Mutating an antibody Fv against a MazG-like nucleotide pyrophosphohydrolase

The target is the MazG-like nucleotide pyrophosphohydrolase from Fromanvirus: MPEYPANLPIKTLEDIERYAAEADRSNINVLDPTACNNNRARWSAAALHTYAKTVGAEDVEQAISDMLGDLLHLCDAAKLDFSELYDQGRWHYAAELGGE

The starting binder, with heavy (HC) and light (LC) chains each numbered sequentially: VH: QVQLQQSDAELVKPGASVKISCKASGYNFPNFVLHWAKQKPEQGLEWIGYILPKYGLIKYNEKFKGKATLTADKSSSTAYMQLNSLTSEDSAVYFCKRNGGSHWGQGTTLTVSS VL: DIQMTQSPASLSVSVGETVTITCRASENIDDSLAWYQQKQGKSPQLLVYAASKLADGVPSRFSGSGSGTQYSLKINSLQSEDFGSYYCQHRTKESLTFGGGTRLEIK

This is the structural model for those sequences.
């Protein structure tokens, strides 16, 4: 399982802003899978915070749900198959967990 | 422009092995799953398996375990499928296909004949 | 393991006619279905993805429909370039399954 700060809630936009600020966006240590996955989570948190501010989402759960719906719209506009792209992400995620 | 260029047709004897290549260009080869499929004359398409080159992640259709071996060379953006212990049942056109969109290789015809 | 049953296996029709090809899944596939056209000696070409969405550059006379376990490809006002074979395809993260195919021939 990827390692994240223990017992820290990530529920509000303030939580996710704080969580994202701890990321090392310029450095990926490919020899430490836990550090890599921790950075990946924080990279997505940074993007989600920016999105949530743009659309007016009020918490993390709403922001993630809204972004997923908006990605379906974007895929339609670009004539991309969301399910194929989602499965691309899932293949990478499984491998990054170290079980693949 | 995404392209998948497969190796030329092969004529081989029963019991031999063959290695079919699929050279990719126009995209980030290691990041996309590449499928392989078999098509015999007058039969439909049959999935063989896939490889995700970035991680060497491979999945086979159970029917083709032991028959097919998938590999990839990231430095040359080329995927390979080796077929072992060939019989006439292996005579077919073989395709590589990238996950996402309609990106197929042109096919490689394999003929197994004594 | 999901099985895809495609019908008819072959069809002889004239230019200008309307054709419907069907694909049945052994269980709900939640619109995860594509349709391909294959000309003899060529690789398959994507027509429809996500059950009903037309791939880029595909003429509007092609349409996909259906849900759950039953799906259809319809070709309105057939053109001479539409003859060939058609396949449905279902994909998951763990597998890729093709229907048995439909050969569309000129009468």
């Amino acid at each position: 399982m990827p390692e994240y700060p223990a017992n820290l809630p990530i529920k509000t936009l303030e939580d996710i802003e704080r969580y994202a600020a701890e990321a090392d966006r310029s450095n990926i240590n490919v020899l430490d899978p836990t550090a890599c996955n921790n950075n990946r989570a924080r990279w997505s948190a940074a993007a989600l915070h920016t999105y949530a501010k743009t659309v007016g989402a009020e918490d993390v759960e709403q922001a993630i749900s809204d972004m997923l719906g908006d990605l379906l719209h974007l895929c339609d506009a670009a004539k991309l198959d969301f399910s194929e792209l989602y499965d691309q992400g899932r293949w990478h995620y499984a491998a990054e967990l170290g079980g693949e | 422009q995404v392209q998948l260029q497969q190796s030329d047709a092969e004529l081989v004897k029963p019991g031999a092995s063959v290695k079919i290549s699929c050279k990719a260009s126009g995209y980030n080869f290691p990041n996309f799953v590449l499928h392989w499929a078999k098509q015999k004359p007058e039969q439909g398409l049959e999935w063989i398996g896939y490889i995700l080159p970035k991680y060497g992640l491979i999945k086979y259709n159970e029917k083709f375990k032991g028959k097919a071996t998938l590999t990839a060379d990231k430095s040359s953006s080329t995927a390979y499928m080796q077929l072992n212990s060939l019989t006439s049942e292996d005579s077919a056109v073989y395709f590589c296909k990238r996950n996402g969109g309609s990106h197929w290789g042109q096919g490689t015809t394999l003929t197994v004949s004594s | 393991d999901i099985q895809m049953t495609q019908s008819p296996a072959s069809l002889s029709v004239s230019v200008g006619e309307t054709v419907t090809i069907t694909c049945r899944a052994s269980e709900n596939i939640d619109d995860s279905l594509a349709w391909y056209q294959q000309k003899q000696g060529k690789s398959p070409q994507l027509l429809v993805y996500a059950a009903s969405k037309l791939a880029d550059g595909v003429p509007s006379r092609f349409s996909g429909s259906g849900s759950g376990t039953q799906y259809s490809l319809k070709i309105n006002s057939l053109q001479s370039e539409d003859f060939g074979s058609y396949y449905c395809q279902h994909r998951t993260k763990e597998s890729l399954t093709f229907g048995g195919g439909t050969r569309l021939e000129i009468k």

All structures and binding outcomes here are computed predictions, not measurements.

Problem 1. HC Phe32 rests against target Gln88, while HC Asn99 hydrogen-bonds to target Gln88 and the Glu84 backbone and touches Trp91. Would HC Phe32Tyr/Asn99Phe be an upgrade for binding?

Solution. No, a predicted downgrade, so the start remains the reference. No reliable bound structure emerges to explain the loss or separate the two mutations.

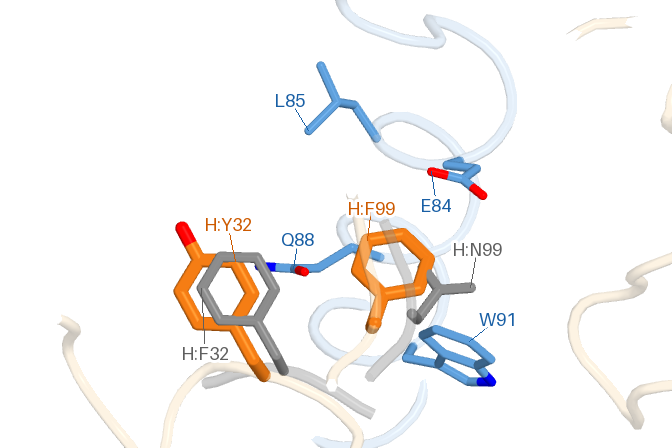
HC Phe32Tyr/Asn99Phe, with old side chains gray, new ones orange, and target Glu84, Leu85, Gln88 and Trp91 blue. Only one of the repeated predictions is pictured each time, with dashes for its possible hydrogen bonds; the description keeps to bonds found in a majority of the models.

Problem 2. LC Arg91 forms a salt bridge with target Asp87, hydrogen-bonds to the Ser83 backbone and touches Glu84. LC Thr92 grazes target Asp87 and Trp91. Does the binder attach better after LC Arg91Ile/Thr92Ala?

Solution. No, it is predicted to attach far less well. Its placement is uncertain, but isoleucine cannot pair with this acidic patch, a plausible cause.

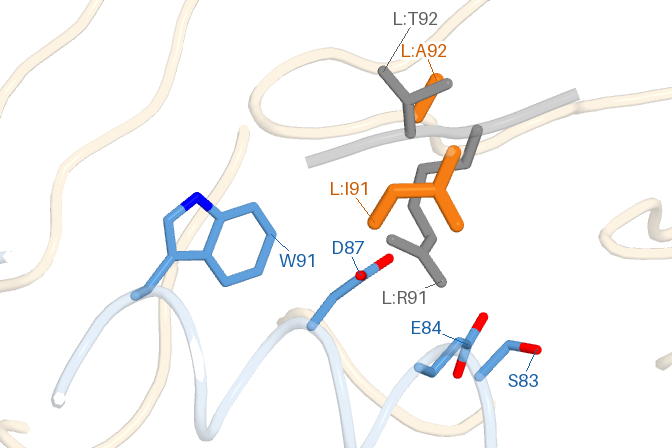
LC Arg91Ile/Thr92Ala with target Ser83, Glu84, Asp87 and Trp91.

Problem 3. HC Val33 and LC Lys93 both touch target Trp91, and their backbones hydrogen-bond to target Gln88 and Trp91, respectively. The lysine also meets target Arg90. How would affinity compare with HC Val33Gly/LC Lys93Thr?

Solution. Predicted affinity is lower than the reference's. The new contacts are unresolved, though shorter side chains may leave target Trp91 less covered.

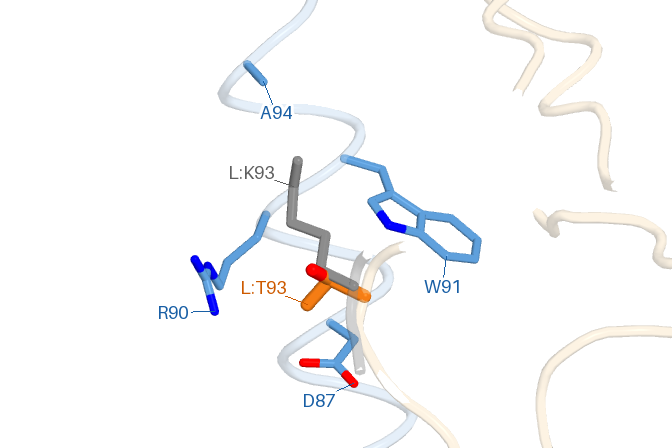
LC Lys93Thr with target Asp87, Arg90, Trp91 and Ala94.

Problem 4. The HC Gly101 backbone hydrogen-bonds to target Glu84, and LC Arg91 pairs with target Asp87. In which direction does HC Gly101Asp/LC Arg91Ser shift affinity?

Solution. Sharply downward, by prediction, with no dependable binding geometry. Adding a negative charge and removing a positive one probably suits this acidic surface poorly.

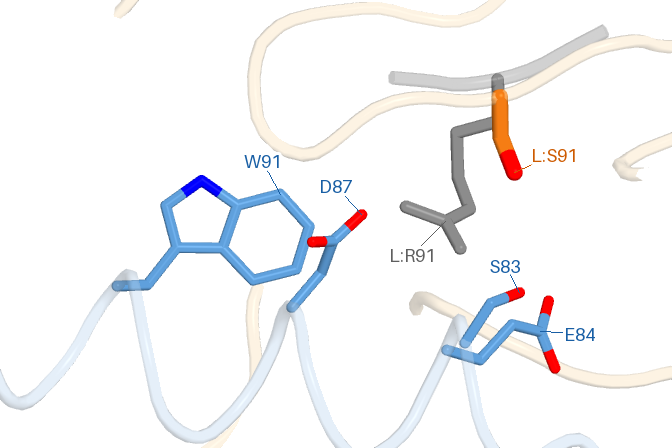
LC Arg91Ser, laid onto the earlier design's pose, with target Ser83, Glu84, Asp87 and Trp91.

Problem 5. HC Leu57 touches target Trp91, and the framework residue LC Tyr49 lies against target Leu80 and Asp81. How would HC Leu57Arg/LC Tyr49Trp change the interaction?

Solution. It is expected to weaken it greatly. The complex is too uncertain to show whether the new charge, the larger ring or both are responsible.

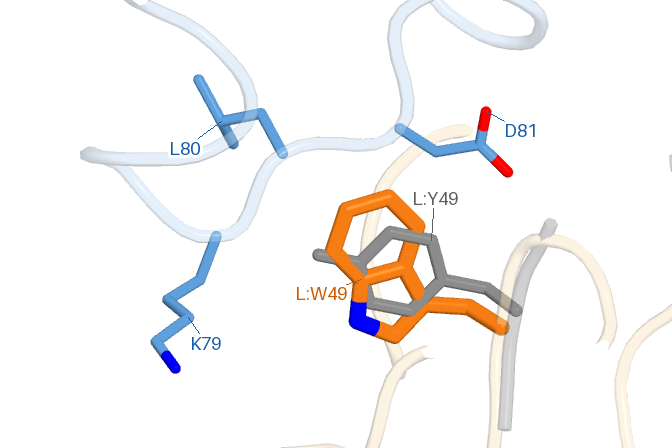
LC Tyr49Trp with target Lys79, Leu80 and Asp81.

Problem 6. HC Val33 and HC Tyr50 both contact target Trp91, the tyrosine also through a hydrogen bond. Suppose we swap in HC Val33Met/Tyr50Leu. Is that an upgrade?

Solution. No, the prediction is more of a wash, and the reference stays. Both new residues touch target Trp91, and methionine also leans on target Gln88. The tyrosine's hydrogen bond disappears, as do bonds to target Ser83 and Glu84 elsewhere, perhaps offset by a new salt bridge from HC Lys97 to target Glu84.

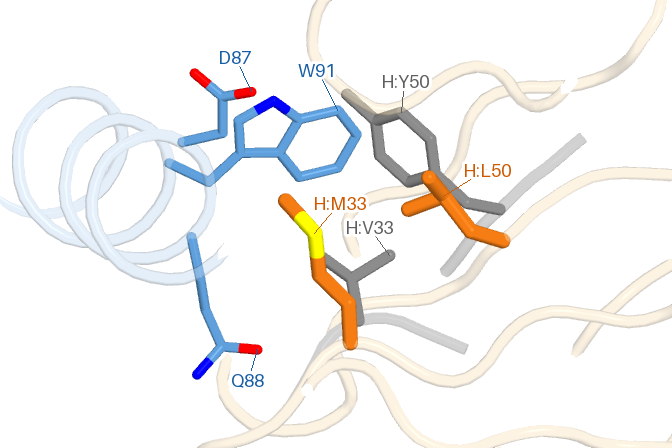
HC Val33Met/Tyr50Leu with target Asp87, Gln88 and Trp91.

Problem 7. HC Asn99 hydrogen-bonds to target Glu84 and Gln88, and LC Lys93 lies along target Arg90 and Trp91. Does the binder attach better after HC Asn99Thr/LC Lys93Ala?

Solution. No, it is predicted to attach less well. Threonine only brushes target Glu84 and Gln88, and alanine keeps just the backbone bond to target Trp91. Both seem to lack the necessary reach.

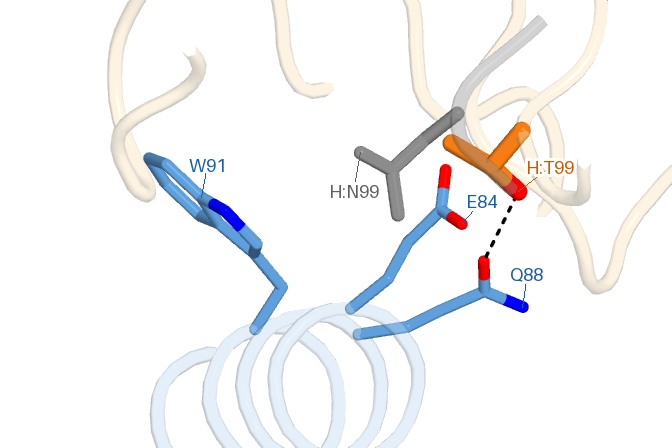
HC Asn99Thr with target Glu84, Gln88 and Trp91.

Problem 8. HC Gly100 hardly reaches target Glu84, and LC Asp56 touches target Lys79. Imagine a design differing only by HC Gly100Asp/LC Asp56Glu. How does its affinity compare?

Solution. Computed affinity is far lower than the reference's, and the binder cannot be placed reliably. The LC mutation conserves charge, so repulsion between HC Asp100 and target Glu84 is a plausible, unproven explanation.

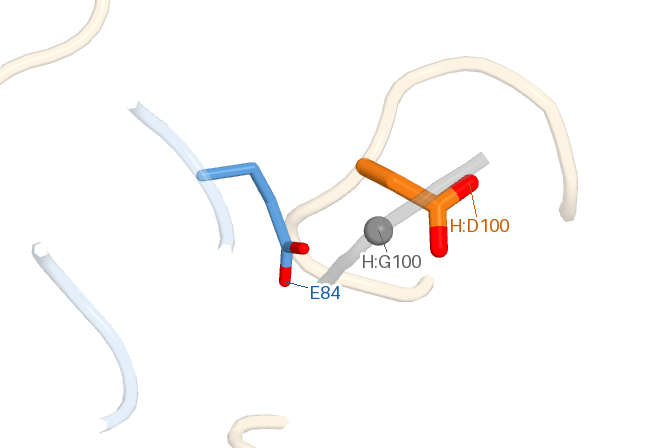
HC Gly100Asp with target Glu84.

Problem 9. HC Asn31 touches target His92, and its backbone hydrogen-bonds to target Gln88 and His92. HC Gly100 skims target Glu84. Which way does HC Asn31Lys/Gly100Val shift affinity?

Solution. Upward; predicted affinity rises, and this design becomes the reference. Lysine preserves the asparagine's contacts, while valine settles against target Glu84. HC Asn99 loses its hydrogen bonds and HC Leu57 leaves target Trp91. Extra packing and a positive charge facing an acidic target may outweigh those losses, although neither mutation is tested alone.

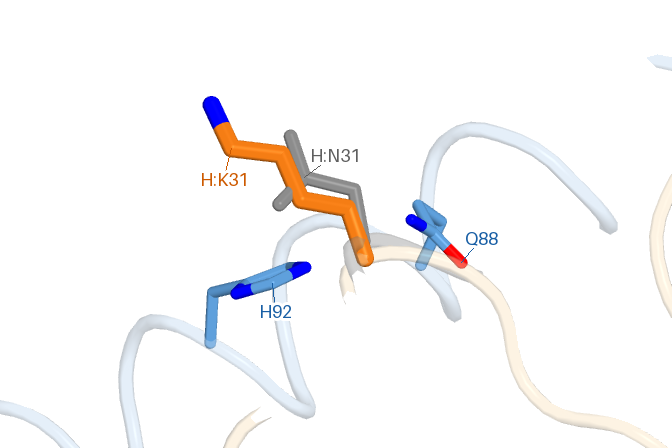
HC Asn31Lys with target Gln88 and His92.

Problem 10. In the new reference, HC Phe32 touches target Gln88 and HC Asn99 touches target Trp91. How would HC Phe32Tyr/Asn99Gln change the interaction?

Solution. It is predicted to weaken it. Tyrosine keeps the contact with target Gln88, but glutamine leaves Trp91 and only grazes Glu84 and Asp87. LC Arg91 loses its bond to the target Ser83 backbone, and LC Lys93 nears the similarly charged target Arg90. Poorer packing and repulsion may both contribute.

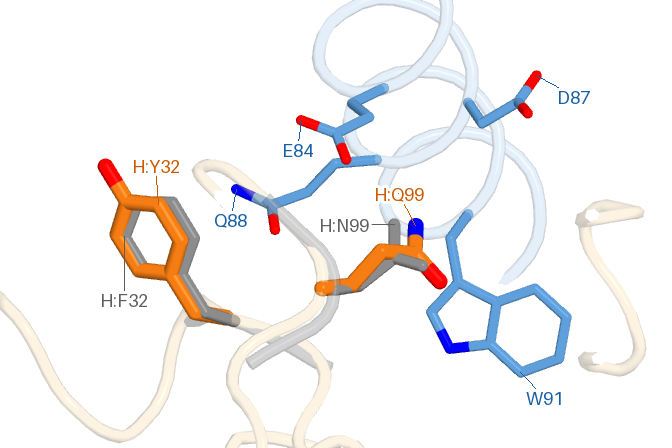
HC Phe32Tyr/Asn99Gln with target Glu84, Asp87, Gln88 and Trp91.

Problem 11. HC Phe32 meets target Gln88, while LC Arg91 engages target Ser83, Glu84 and Asp87. Would HC Phe32Tyr/LC Arg91His be an upgrade?

Solution. No, a large predicted downgrade, without a trustworthy complex. Histidine is shorter than arginine and mostly neutral, so it probably cannot sustain the salt bridge to target Asp87. The tyrosine, also present in earlier losses, may add to the harm.

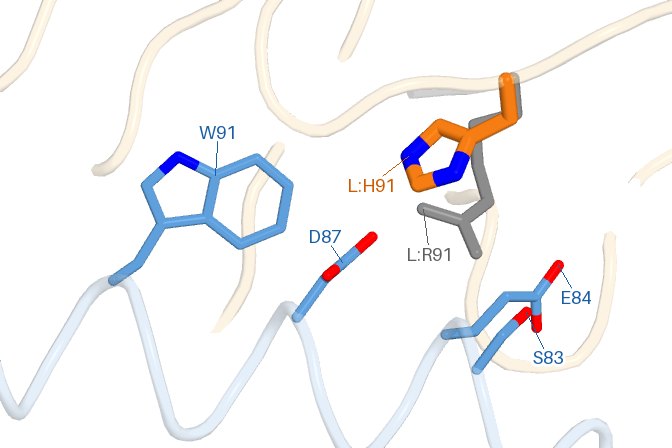
LC Arg91His, laid onto the earlier design's pose, with target Ser83, Glu84, Asp87 and Trp91.

Problem 12. HC Asn99 contacts target Trp91, and LC Thr92 lightly brushes target Asp87. Does the binder attach better after HC Asn99Phe/LC Thr92Ser?

Solution. No, it is modelled to attach about as before, and neither mutation is kept. Phenylalanine spreads across target Glu84, Asp87 and Trp91, serine grazes Trp91, and the HC Val33 backbone regains its bond to target Gln88. The ring apparently fits, but these added contacts bring no clear gain.

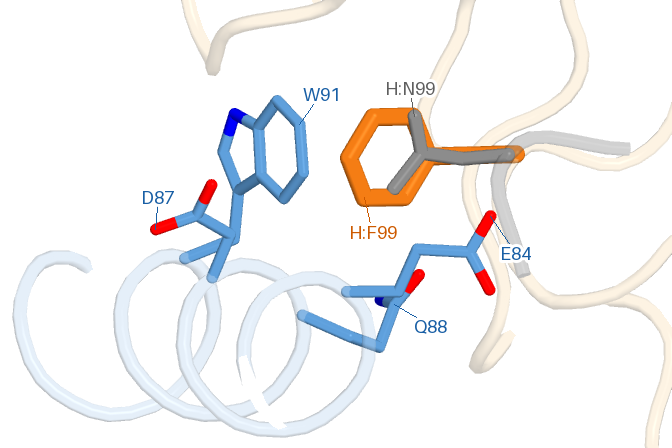
HC Asn99Phe with target Glu84, Asp87, Gln88 and Trp91.

Problem 13. HC Tyr55 hydrogen-bonds to target His92 and touches Ala95 and Glu100. The HC Gly101 backbone bonds to target Glu84. How would affinity compare with HC Tyr55Trp/Gly101Ala?

Solution. Predicted affinity is comparable, so the reference stays. Both hydrogen bonds survive, and tryptophan covers target Ala95, Glu96 and Glu100. HC Leu52 gains contact with target His92 as LC Asp56 leaves target Lys79, which looks like an even trade.

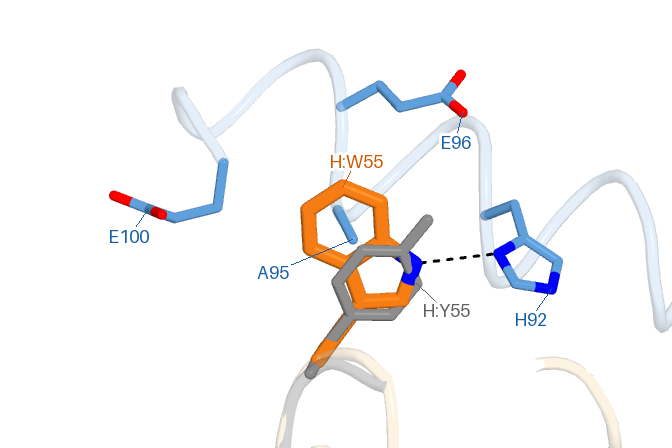
HC Tyr55Trp with target His92, Ala95, Glu96 and Glu100.

Problem 14. HC Tyr50 and HC Asn99 both lie against target Trp91, to which the tyrosine also hydrogen-bonds. In which direction does HC Tyr50Ala/Asn99Phe shift affinity?

Solution. Upward, by prediction, and both mutations join the reference. Alanine still touches target Trp91, while phenylalanine covers Glu84, Asp87 and Gln88. Elsewhere the changes are mixed: HC Val33 regains its bond to target Gln88, but HC Tyr55 loses its bond to target His92 and HC Val100 leaves target Glu84. Since the same phenylalanine gives no gain alongside LC Thr92Ser, shrinking HC position 50 may help the interface settle around the ring.

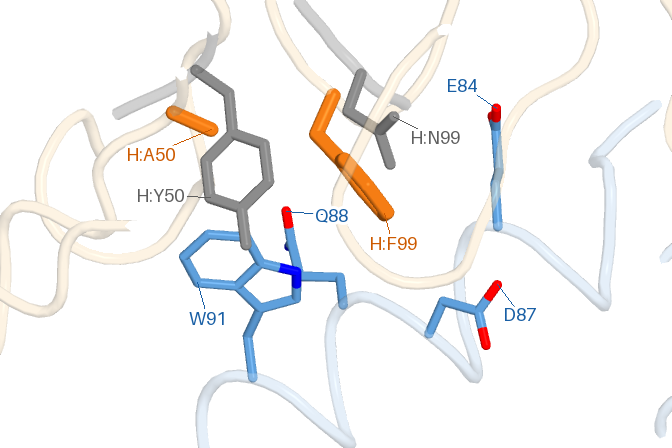
HC Tyr50Ala/Asn99Phe with target Glu84, Asp87, Gln88 and Trp91.

Problem 15. The backbones of HC Gly101 and LC Lys93 hydrogen-bond to target Glu84 and Trp91, respectively. The lysine also touches target Asp87 and sits near Arg90. How would HC Gly101Arg/LC Lys93Leu change the interaction?

Solution. Little change is predicted, and the reference stays. Both backbone bonds persist, arginine reaches target Leu80, and leucine contacts target Asp87 and Arg90. Relief of charge repulsion may be offset by LC Glu94 leaving target Trp91.

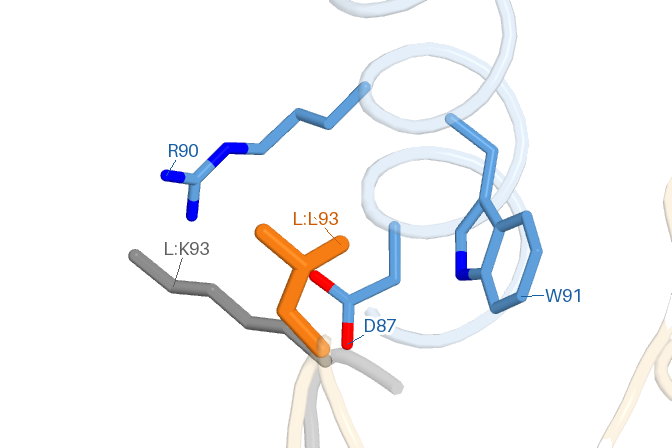
LC Lys93Leu with target Asp87, Arg90 and Trp91.

Problem 16. HC Leu52 sits against target Trp91 and His92, and LC Tyr49 against target Lys79 and Asp81. Would HC Leu52Gly/LC Tyr49Arg be an upgrade?

Solution. No, a predicted downgrade. Glycine scarcely reaches target Trp91, and arginine retains only the Asp81 contact. Backbone bonds from HC Lys31 to target His92 and from LC Lys93 to target Trp91 also vanish, suggesting a looser hold on the helix.

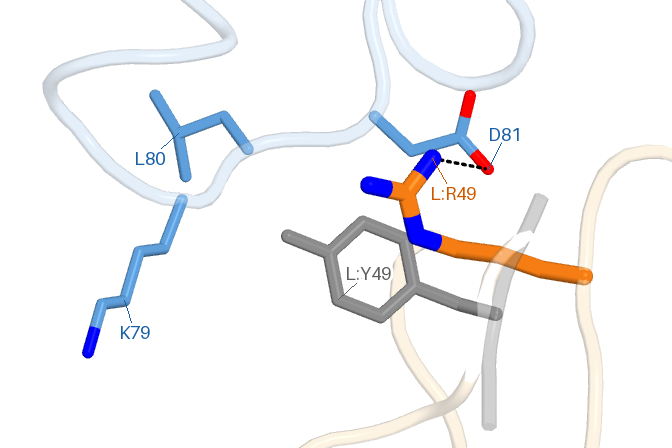
LC Tyr49Arg with target Lys79, Leu80 and Asp81.

The best design overall comes from Problem 14 and carries HC Asn31Lys/Tyr50Ala/Asn99Phe/Gly100Val with an unchanged LC. It is predicted to bind far better than the start, with moderate confidence in its modelled interface.

Its sequence: VH: QVQLQQSDAELVKPGASVKISCKASGYNFPKFVLHWAKQKPEQGLEWIGAILPKYGLIKYNEKFKGKATLTADKSSSTAYMQLNSLTSEDSAVYFCKRFVGSHWGQGTTLTVSS VL: DIQMTQSPASLSVSVGETVTITCRASENIDDSLAWYQQKQGKSPQLLVYAASKLADGVPSRFSGSGSGTQYSLKINSLQSEDFGSYYCQHRTKESLTFGGGTRLEIK

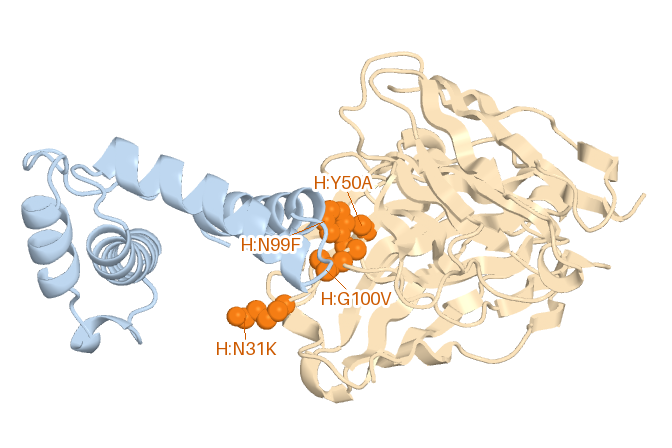
The whole final complex, with the target pale blue, the binder pale orange and side chains that differ from the start as orange spheres.

The predictions favor a binder that grips the target helix from Ser83 to Glu96, surrounding Trp91 with nonpolar side chains at HC positions 33, 50, 52 and 57. They favor HC Phe99 together with HC Ala50, and HC Val100 together with HC Lys31. An aromatic residue at HC position 55 covers the region around target Ala95, while backbone hydrogen bonds from HC positions 31, 33 and 101 and LC position 93 survive several side-chain swaps.

They also favor keeping LC Arg91 opposite target Asp87, since every design replacing it fares far worse, and LC Tyr49 against the target loop from Lys79 to Asp81. They disfavor designs with aspartate at HC position 100 or 101 near target Glu84, glycine at HC position 33 or 52, tyrosine at HC position 32, or threonine or glutamine at HC position 99. Because the mutations all come in pairs, each preference at a single position remains an inference.